Q: The target is a YdhG-like domain-containing protein from Lacticaseibacillus, possibly just one domain of it: MGSLAEWYQRIPTPDDLTRVESLFANMQAQFPQLKLEFKWNQPMFTDHGTFIMGFNPSKKHLAVAIEPQTMTRFIPQIDKAGYDHSQIIRFPWHKPLDEQLIHDLIAYTIDQKKDATTFWQR

The starting design is a 93-residue minibinder: MKELKKKMNKIFDEALDNKDFLKDVLKGYQKGKAYDYIAKLAGKNPYEGLSIILFGLYLEKVYQEKGKVTIEDLKEIFKKIKEIILKEIEDNE

The predicted pose of the binder on its target:
């Protein structure tokens, strides 16, 4: 099993790494209840032990995994931005990292799961 | 890498054709341990975590929509996960 430091090594460029590090710092600052956990060989945000958002990089994009209910709620915004998606959203490295959309995804998921007692939304 | 893509493709295809494995996964889900089975299937690779997350998300989505999860549902879930993972491997080429 790897570490967060090893996970950062998978990010294509130093500029991309800086954007991801800034994203993590900014979201934790804006949502103090978020915990950045390293689980299943990747970083993820959790809130009171429930899944909020997961991250997996490739050469071409940052893959962001979110709850299905959050995906459904934000499909119009994701489609308008032109991001490829299925059960993950693909944020291409060649565009600025869309921190406002990511913020809104986190905020919605936190609110939807505020009373949740299970890791995955039910 | 071509070798990782071939390995993952084979792993998913074998899981889809293995009724006993799929039954074990379903029993594990009912006991809250389904992700342990997927972790064993995926093995140690960069896509282990994404595979586990996708499995958890799709499984709960099916349960929310239908009130239960069947073997046929698991097959559809694995097909969807396979498609996503293979594309992530290709995009990392």
């Amino acid at each position: 099993m790897g570490s967060l430091a090893e996970w950062y090594q998978r990010i294509p460029t130093p500029d991309d790494l800086t954007r991801v590090e800034s994203l993590f710092a900014n979201m934790q600052a804006q949502f103090p209840q978020l915990k950045l956990e390293f689980k299943w060989n990747q970083p993820m945000f959790t809130d009171h032990g429930t899944f909020i958002m997961g991250f997996n990089p490739s050469k071409k994009h940052l893959a962001v995994a979110i709850e299905p209910q959050t995906m459904t709620r934000f499909i119009p915004q994701i489609d308008k931005a032109g991001y490829d998606h299925s059960q993950i959203i693909r944020f291409p490295w060649h565009k600025p990292l869309d921190e406002q959309l990511i913020h809104d995804l986190i905020a919605y998921t936190i609110d939807q799961k505020k009373d949740a007692t299970t890791f995955w939304q039910r | 890498m071509k070798e990782l893509k071939k390995k993952m493709n084979k792993i998913f295809d074998e899981a889809l054709d293995n009724k006993d494995f799929l039954k074990d996964v379903l029993k594990g889900y009912q006991k809250g341990k389904a992700y342990d089975y997927i972790a064993k299937l995926a093995g140690k690779n960069p896509y282990e975590g994404l595979s586990i997350i996708l499995f958890g998300l799709y499984l709960e989505k099916v349960y929310q929509e239908k009130g239960k999860v069947t073997i046929e549902d698991l097959k559809e879930i694995f097909k969807k996960i396979k498609e996503i993972i293979l594309k992530e491997i290709e995009d990392n080429e």

Where do they meet?

A: Binder helix 4 lies against the target's Trp40, Gln42, Met44, Phe51, Pro68, Gln87, Trp120 and Arg122. Helix 5 and the tail reach the target's Lys59, His61, Ile88 and Arg90. All structures and outcomes here are computed predictions, not assay measurements. Each step is compared with the baseline, the best design so far.

Q: Is L50Q/E60Y/I84W an upgrade?

A: No, a predicted downgrade. In helix 4, binder Tyr60 reaches the target's Pro68 and hydrogen-bonds to Gln69, but gives up Glu60's salt bridge with target Arg122 and its packing on Trp120. Binder Gln50 adds contact with target Asn56, and Trp84 in helix 5 trades target Ser86 for Ala63 and Arg90. The lost charge pair may matter, though the three mutations cannot be separated.

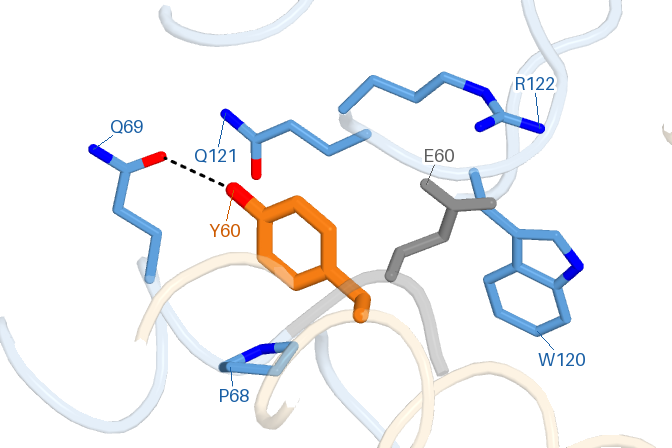
E60Y near target Gln69, Trp120 and Arg122, with the old side chain gray, the new one orange and target residues blue. Each close-up shows one of several predicted models, with close polar atoms joined by dashes; the text follows the consensus of the predictions, so the two can differ.

Q: Is binding preserved, improved or reduced following L54H/Y58G/I84E/E88Q?

A: Reduced, by prediction. Binder Gln88 keeps Glu88's hydrogen bond to target His61 but loses its packing and its salt bridge with Arg90, which binder Glu84 takes over. Binder His54 gains a hydrogen bond to target Gln87, while Gly58 all but loses contact with it. Less packing, and a glycine that tends to destabilize helices, could both contribute.

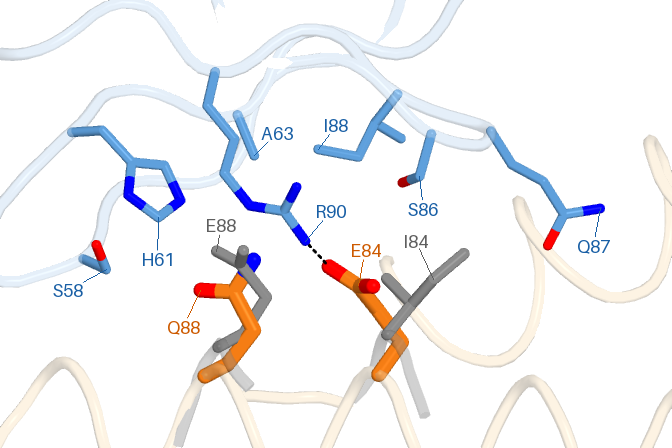
E88Q and I84E near target His61, Ile88 and Arg90.

Q: Were the binder to carry I53E/E88K/D91N/N92V, how would it fare?

A: Likely far worse than the baseline, with no reliable placement on the target. Binder Ile53 normally sits among the target's Trp40, Gln42, Met44, Phe51 and Trp120, mostly nonpolar surroundings where a charge should be costly. Binder Lys88 also puts a positive charge where glutamate pairs with target Arg90. Either is a plausible cause, but neither is isolated.

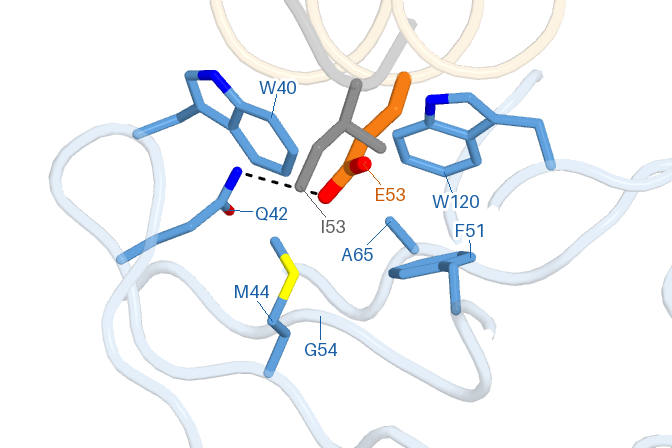
I53E with target Trp40, Met44, Phe51 and Trp120.

Q: Gain, loss or no change from E60W?

A: A predicted loss. Binder Trp60 lies against the target's Gln121 and Arg122 and hydrogen-bonds to the Gln121 backbone, but the salt bridge and Trp120 contact disappear. Nearby, binder Gln64 lets go of target Arg122. This mutation comes alone, and suggests that an aromatic ring is a poor substitute for the acid here.

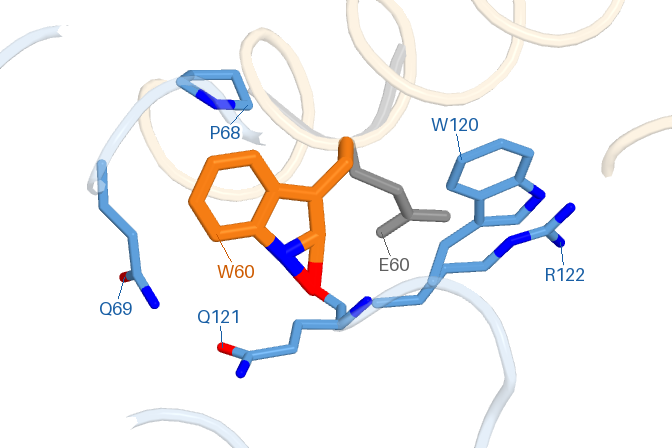
E60W near target Trp120, Gln121 and Arg122.

Q: Is E48S/L57A an upgrade?

A: No, it is modelled as a downgrade. Binder Leu57, in helix 4, spans the target's Phe51, Glu67, Pro68, Gln87 and Trp120, whereas alanine reaches only Pro68. Binder position 48 merely grazes target Trp40 before and after, so the lost leucine packing is the likelier cause.

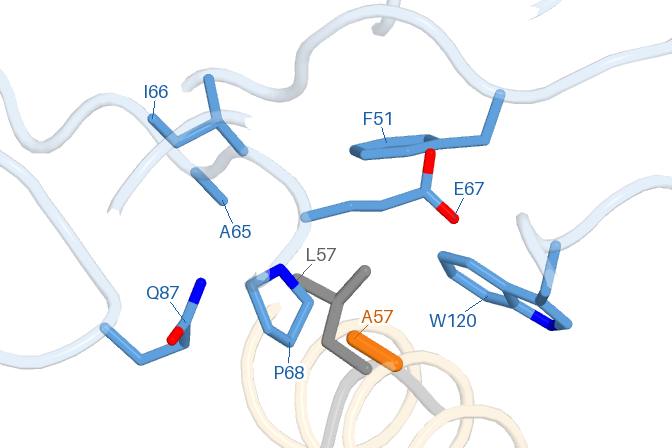
L57A with target Phe51, Pro68 and Trp120.

Q: Does E93L preserve, improve or reduce binding?

A: It is predicted to reduce it. The binder's last residue hydrogen-bonds through its backbone to target Lys59 either way, and binder Asn45 even gains a bond to target Asn41. The contacts do not explain the drop.

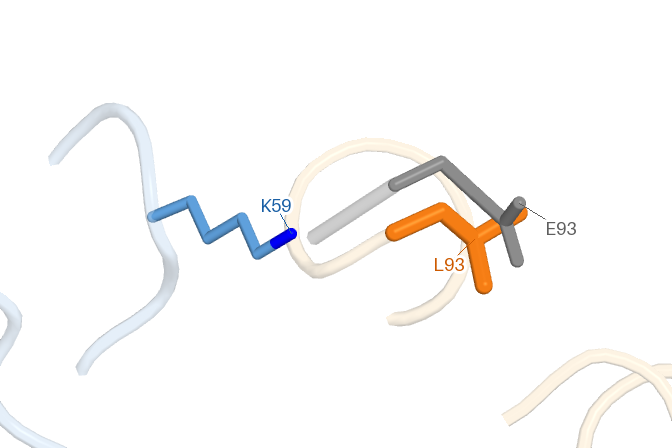
E93L beside target Lys59.

Q: How would a binder carrying E48Q/Q64N fare?

A: Likely better, and it becomes the baseline. Binder Gln48 still only brushes target Trp40, while the shorter Asn64 stays against target Arg122 but loses the hydrogen bond to its backbone. That bond seems dispensable, though the source of the gain is unclear.

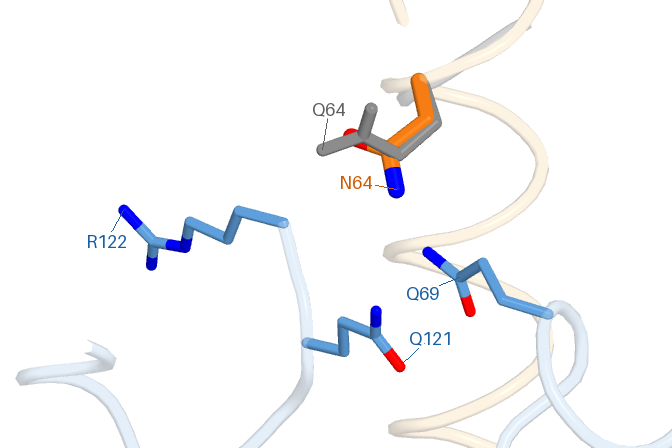
Q64N near target Gln69, Gln121 and Arg122.

Q: Gain, loss or no change from L50I/L57S/E60Q?

A: A loss, as computed. Binder Ile50 adds contact with target Asn56, but the small, polar Ser57 no longer reaches target Phe51 or Gln87. Binder Gln60 keeps glutamate's shape and packing without its salt bridge, and binder Tyr35 leaves target Trp120 for Trp40. This fits a need for leucine at 57 and charge at 60, without separating them.

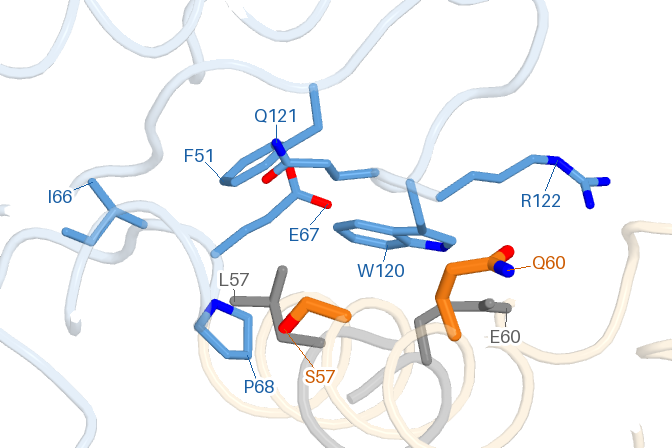
L57S and E60Q near target Phe51, Trp120 and Arg122.

Q: Is Y47R/L57E/E60Y/D91E an upgrade?

A: No, a large predicted downgrade, with no dependable bound arrangement. Binder Glu57 would bring a charge among the target's Phe51 and Trp120, close to the like-charged Glu67, and Tyr60 again removes the partner of target Arg122. Binder Asp91, which pairs with target Lys60 in the baseline, changes too, as does the peripheral Tyr47, so the blame remains uncertain.

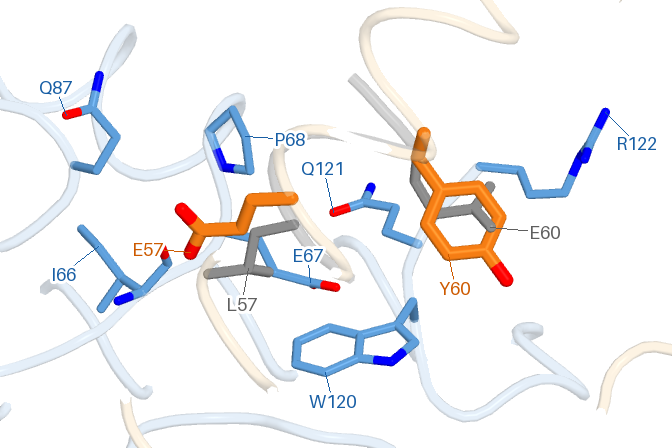
L57E and E60Y with target Glu67, Trp120 and Arg122.

Q: Is binding preserved, improved or reduced following L50R/K87Q/D91L?

A: The prediction is reduced binding. Binder Arg50 hydrogen-bonds to the backbone of target Pro57, but approaches the like-charged Arg10 and loses its backbone bond to Gln42. Binder Gly49 also loses its backbone bond to target Trp40. In helix 5, Gln87 swaps a repulsion with target Arg90 for a hydrogen bond, while Leu91 forfeits the salt bridge with target Lys60. The losses apparently outweigh the new bonds.

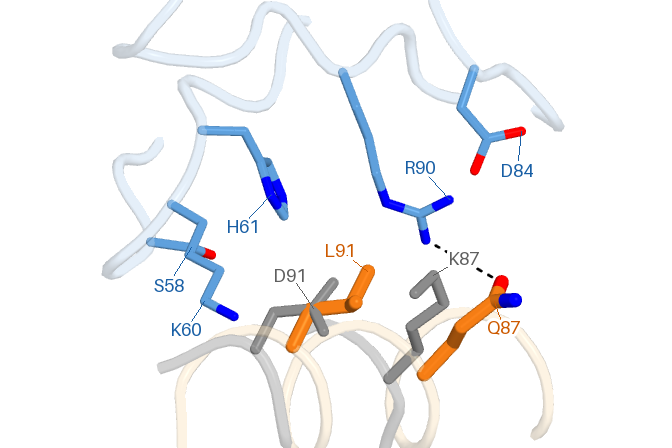
D91L and K87Q near target Lys60, His61 and Arg90.

Q: Were the binder to carry Y47N/L57M/D91Y/N92Y, how would it compare?

A: Likely worse than the baseline. Binder Met57 remains hydrophobic and picks up target Ile66, but misses Phe51 and Gln87, while Asn47 has no lasting contact. Binder Tyr91 and Tyr92 hydrogen-bond to target Lys59 and Arg10 respectively, yet the salt bridge with target Lys60 goes, as does the bond from binder Gly49 to target Trp40. Several of these losses recur from earlier steps, and any could contribute.

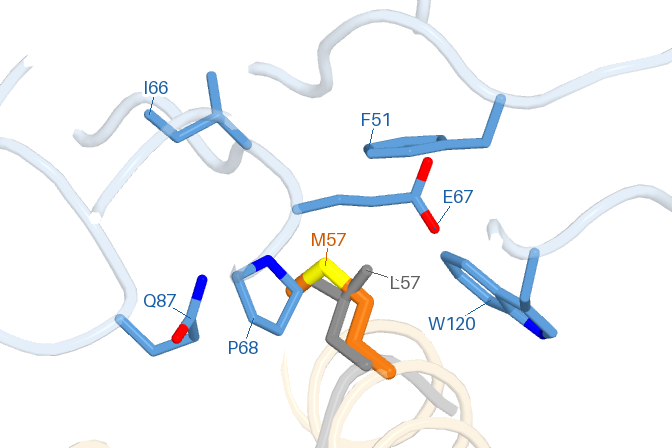
L57M with target Phe51, Ile66 and Trp120.

Q: Gain, loss or no change from P46E?

A: A predicted gain, and it is carried forward. Binder position 46, in the loop before helix 4, only skims the target's Arg10 and Asn56 with either residue. Glutamate might offer a longer-range attraction to the arginine or free the loop, but no firm new contact confirms either idea.

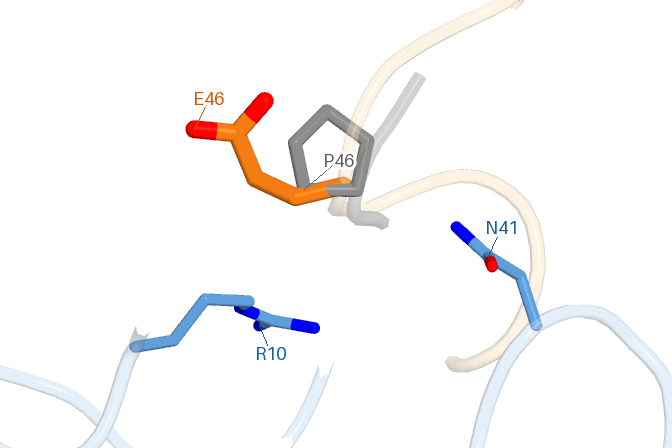
P46E near target Arg10 and Asn41.

Q: Is K44D/I52V/K87R an upgrade?

A: Yes, a predicted upgrade, and all three join the baseline. In the same binder loop, Asp44 hydrogen-bonds to target Asn41, where lysine has no stable contact. Binder Gln48 now engages target Asn41 and Trp40, and Val52 stays on Trp40, although Ile53 leaves it. Binder Arg87 forms a salt bridge with target Asp84 despite sitting near the like-charged Arg90. The added polar contacts may share the credit.

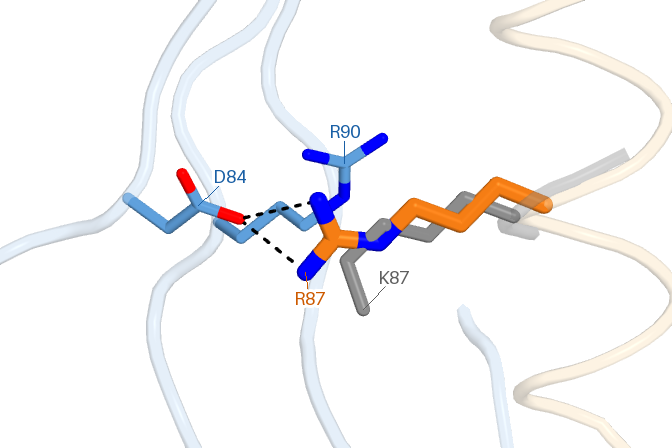
K87R with target Asp84 and Arg90.

Q: Does K5E preserve, improve or reduce binding?

A: Predicted binding is about preserved, so the baseline keeps Lys5. This position lies in binder helix 1, away from the target, which probably explains why reversing its charge matters little.

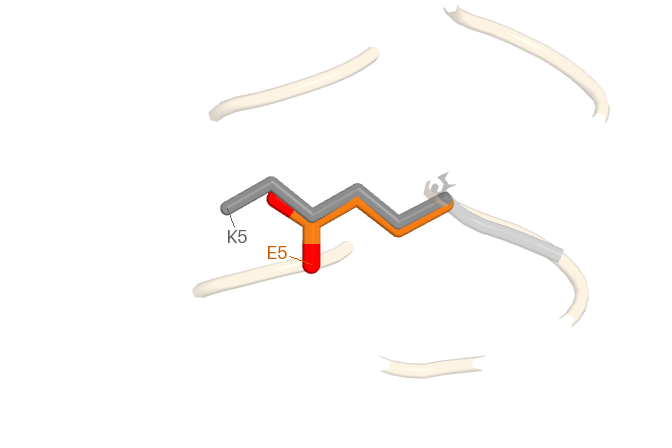
K5E, with no target residue close enough to be drawn.

Q: How would the binder fare with Y35S/I53T/Y58L/N92S?

A: Likely better, giving a new baseline. Binder Thr53 loses target Met44 but keeps Phe51 and Trp120 and adds a hydrogen bond to Gln42. Threonine is branched like isoleucine and uncharged, so it may suit this partly polar pocket in a way glutamate would not. Binder Leu58 still rests on target Gln87, and Leu50 gains target Asn56. Binder Ser35, in helix 3, gives up tyrosine's hold on target Trp120, and Ser92 drops a bond to target Lys59. No single mutation can be credited.

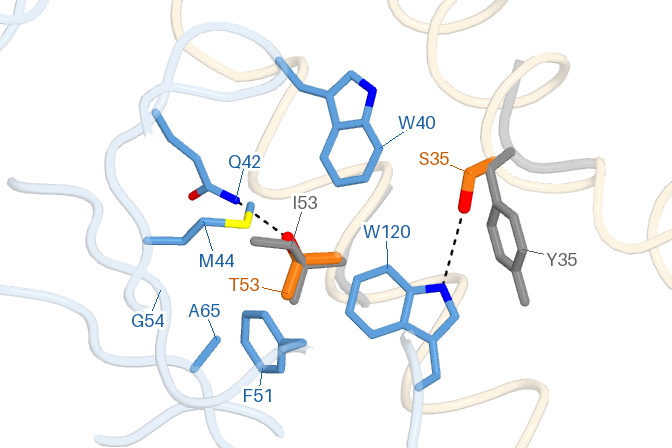
I53T and Y35S near target Gln42, Phe51 and Trp120.

Q: Gain, loss or no change from Y29H/D36E/I85V?

A: Essentially no predicted change, and the baseline stands. Binder Tyr29, in helix 2, only grazes target Arg122, and none of the three new residues holds a contact. A new bond from binder Asn64 to the backbone of target Gln121 brings no evident benefit.

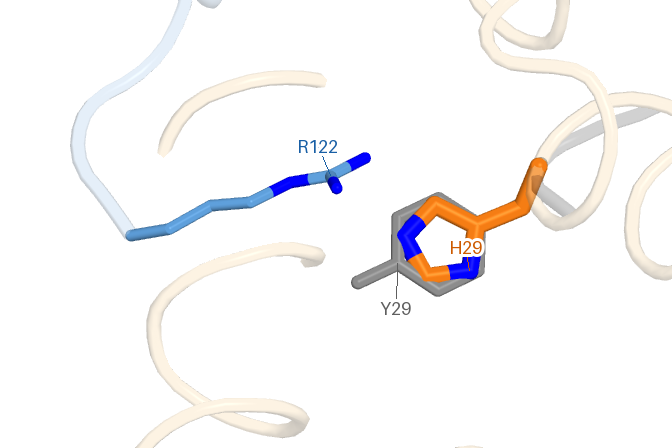
Y29H with target Arg122.

Q: Which design is best overall?

A: The one carrying Y35S/K44D/P46E/E48Q/I52V/I53T/Y58L/Q64N/K87R/N92S. It is predicted to bind far better than the start, with a confidently modelled interface.

Its sequence is: MKELKKKMNKIFDEALDNKDFLKDVLKGYQKGKASDYIAKLAGDNEYQGLSVTLFGLLLEKVYNEKGKVTIEDLKEIFKKIKEIILREIEDSE

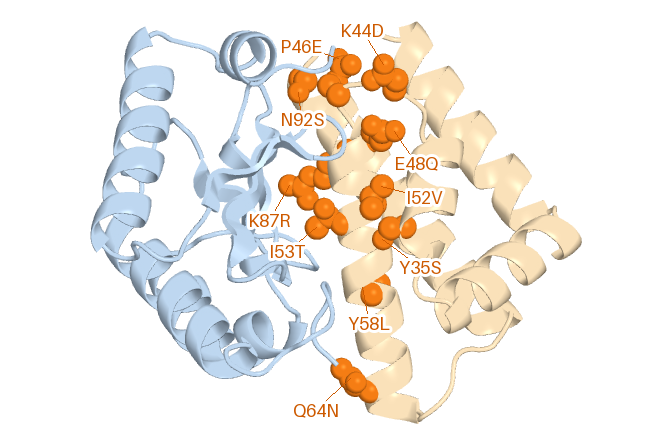
The final complex, with the target pale blue, the binder pale orange and side chains that differ from the start as orange spheres.

Q: What does this target want from a binder?

A: The predictions favor a helix 4 with Leu57 against the target's Phe51, Pro68 and Trp120, and an uncharged, branched residue at 53, such as threonine bonding to target Gln42. Binder Gly49 holds the backbone of target Trp40, with Val52 packed on that residue.

Around this core, they favor matched charges: binder Glu60 with target Arg122, Glu88 with Arg90, Asp91 with Lys60, and Arg87 with Asp84. They also favor acids at binder loop positions 44 and 46, near target Asn41 and Arg10.

They disfavor acids at binder positions 53 and 57, smaller residues or methionine at 57, aromatics or a neutral amide at 60, removal of the charge at 88 or 91, and leucine at 93. Apart from E60W and E93L, those warnings rest on combined mutations, so they are less certain.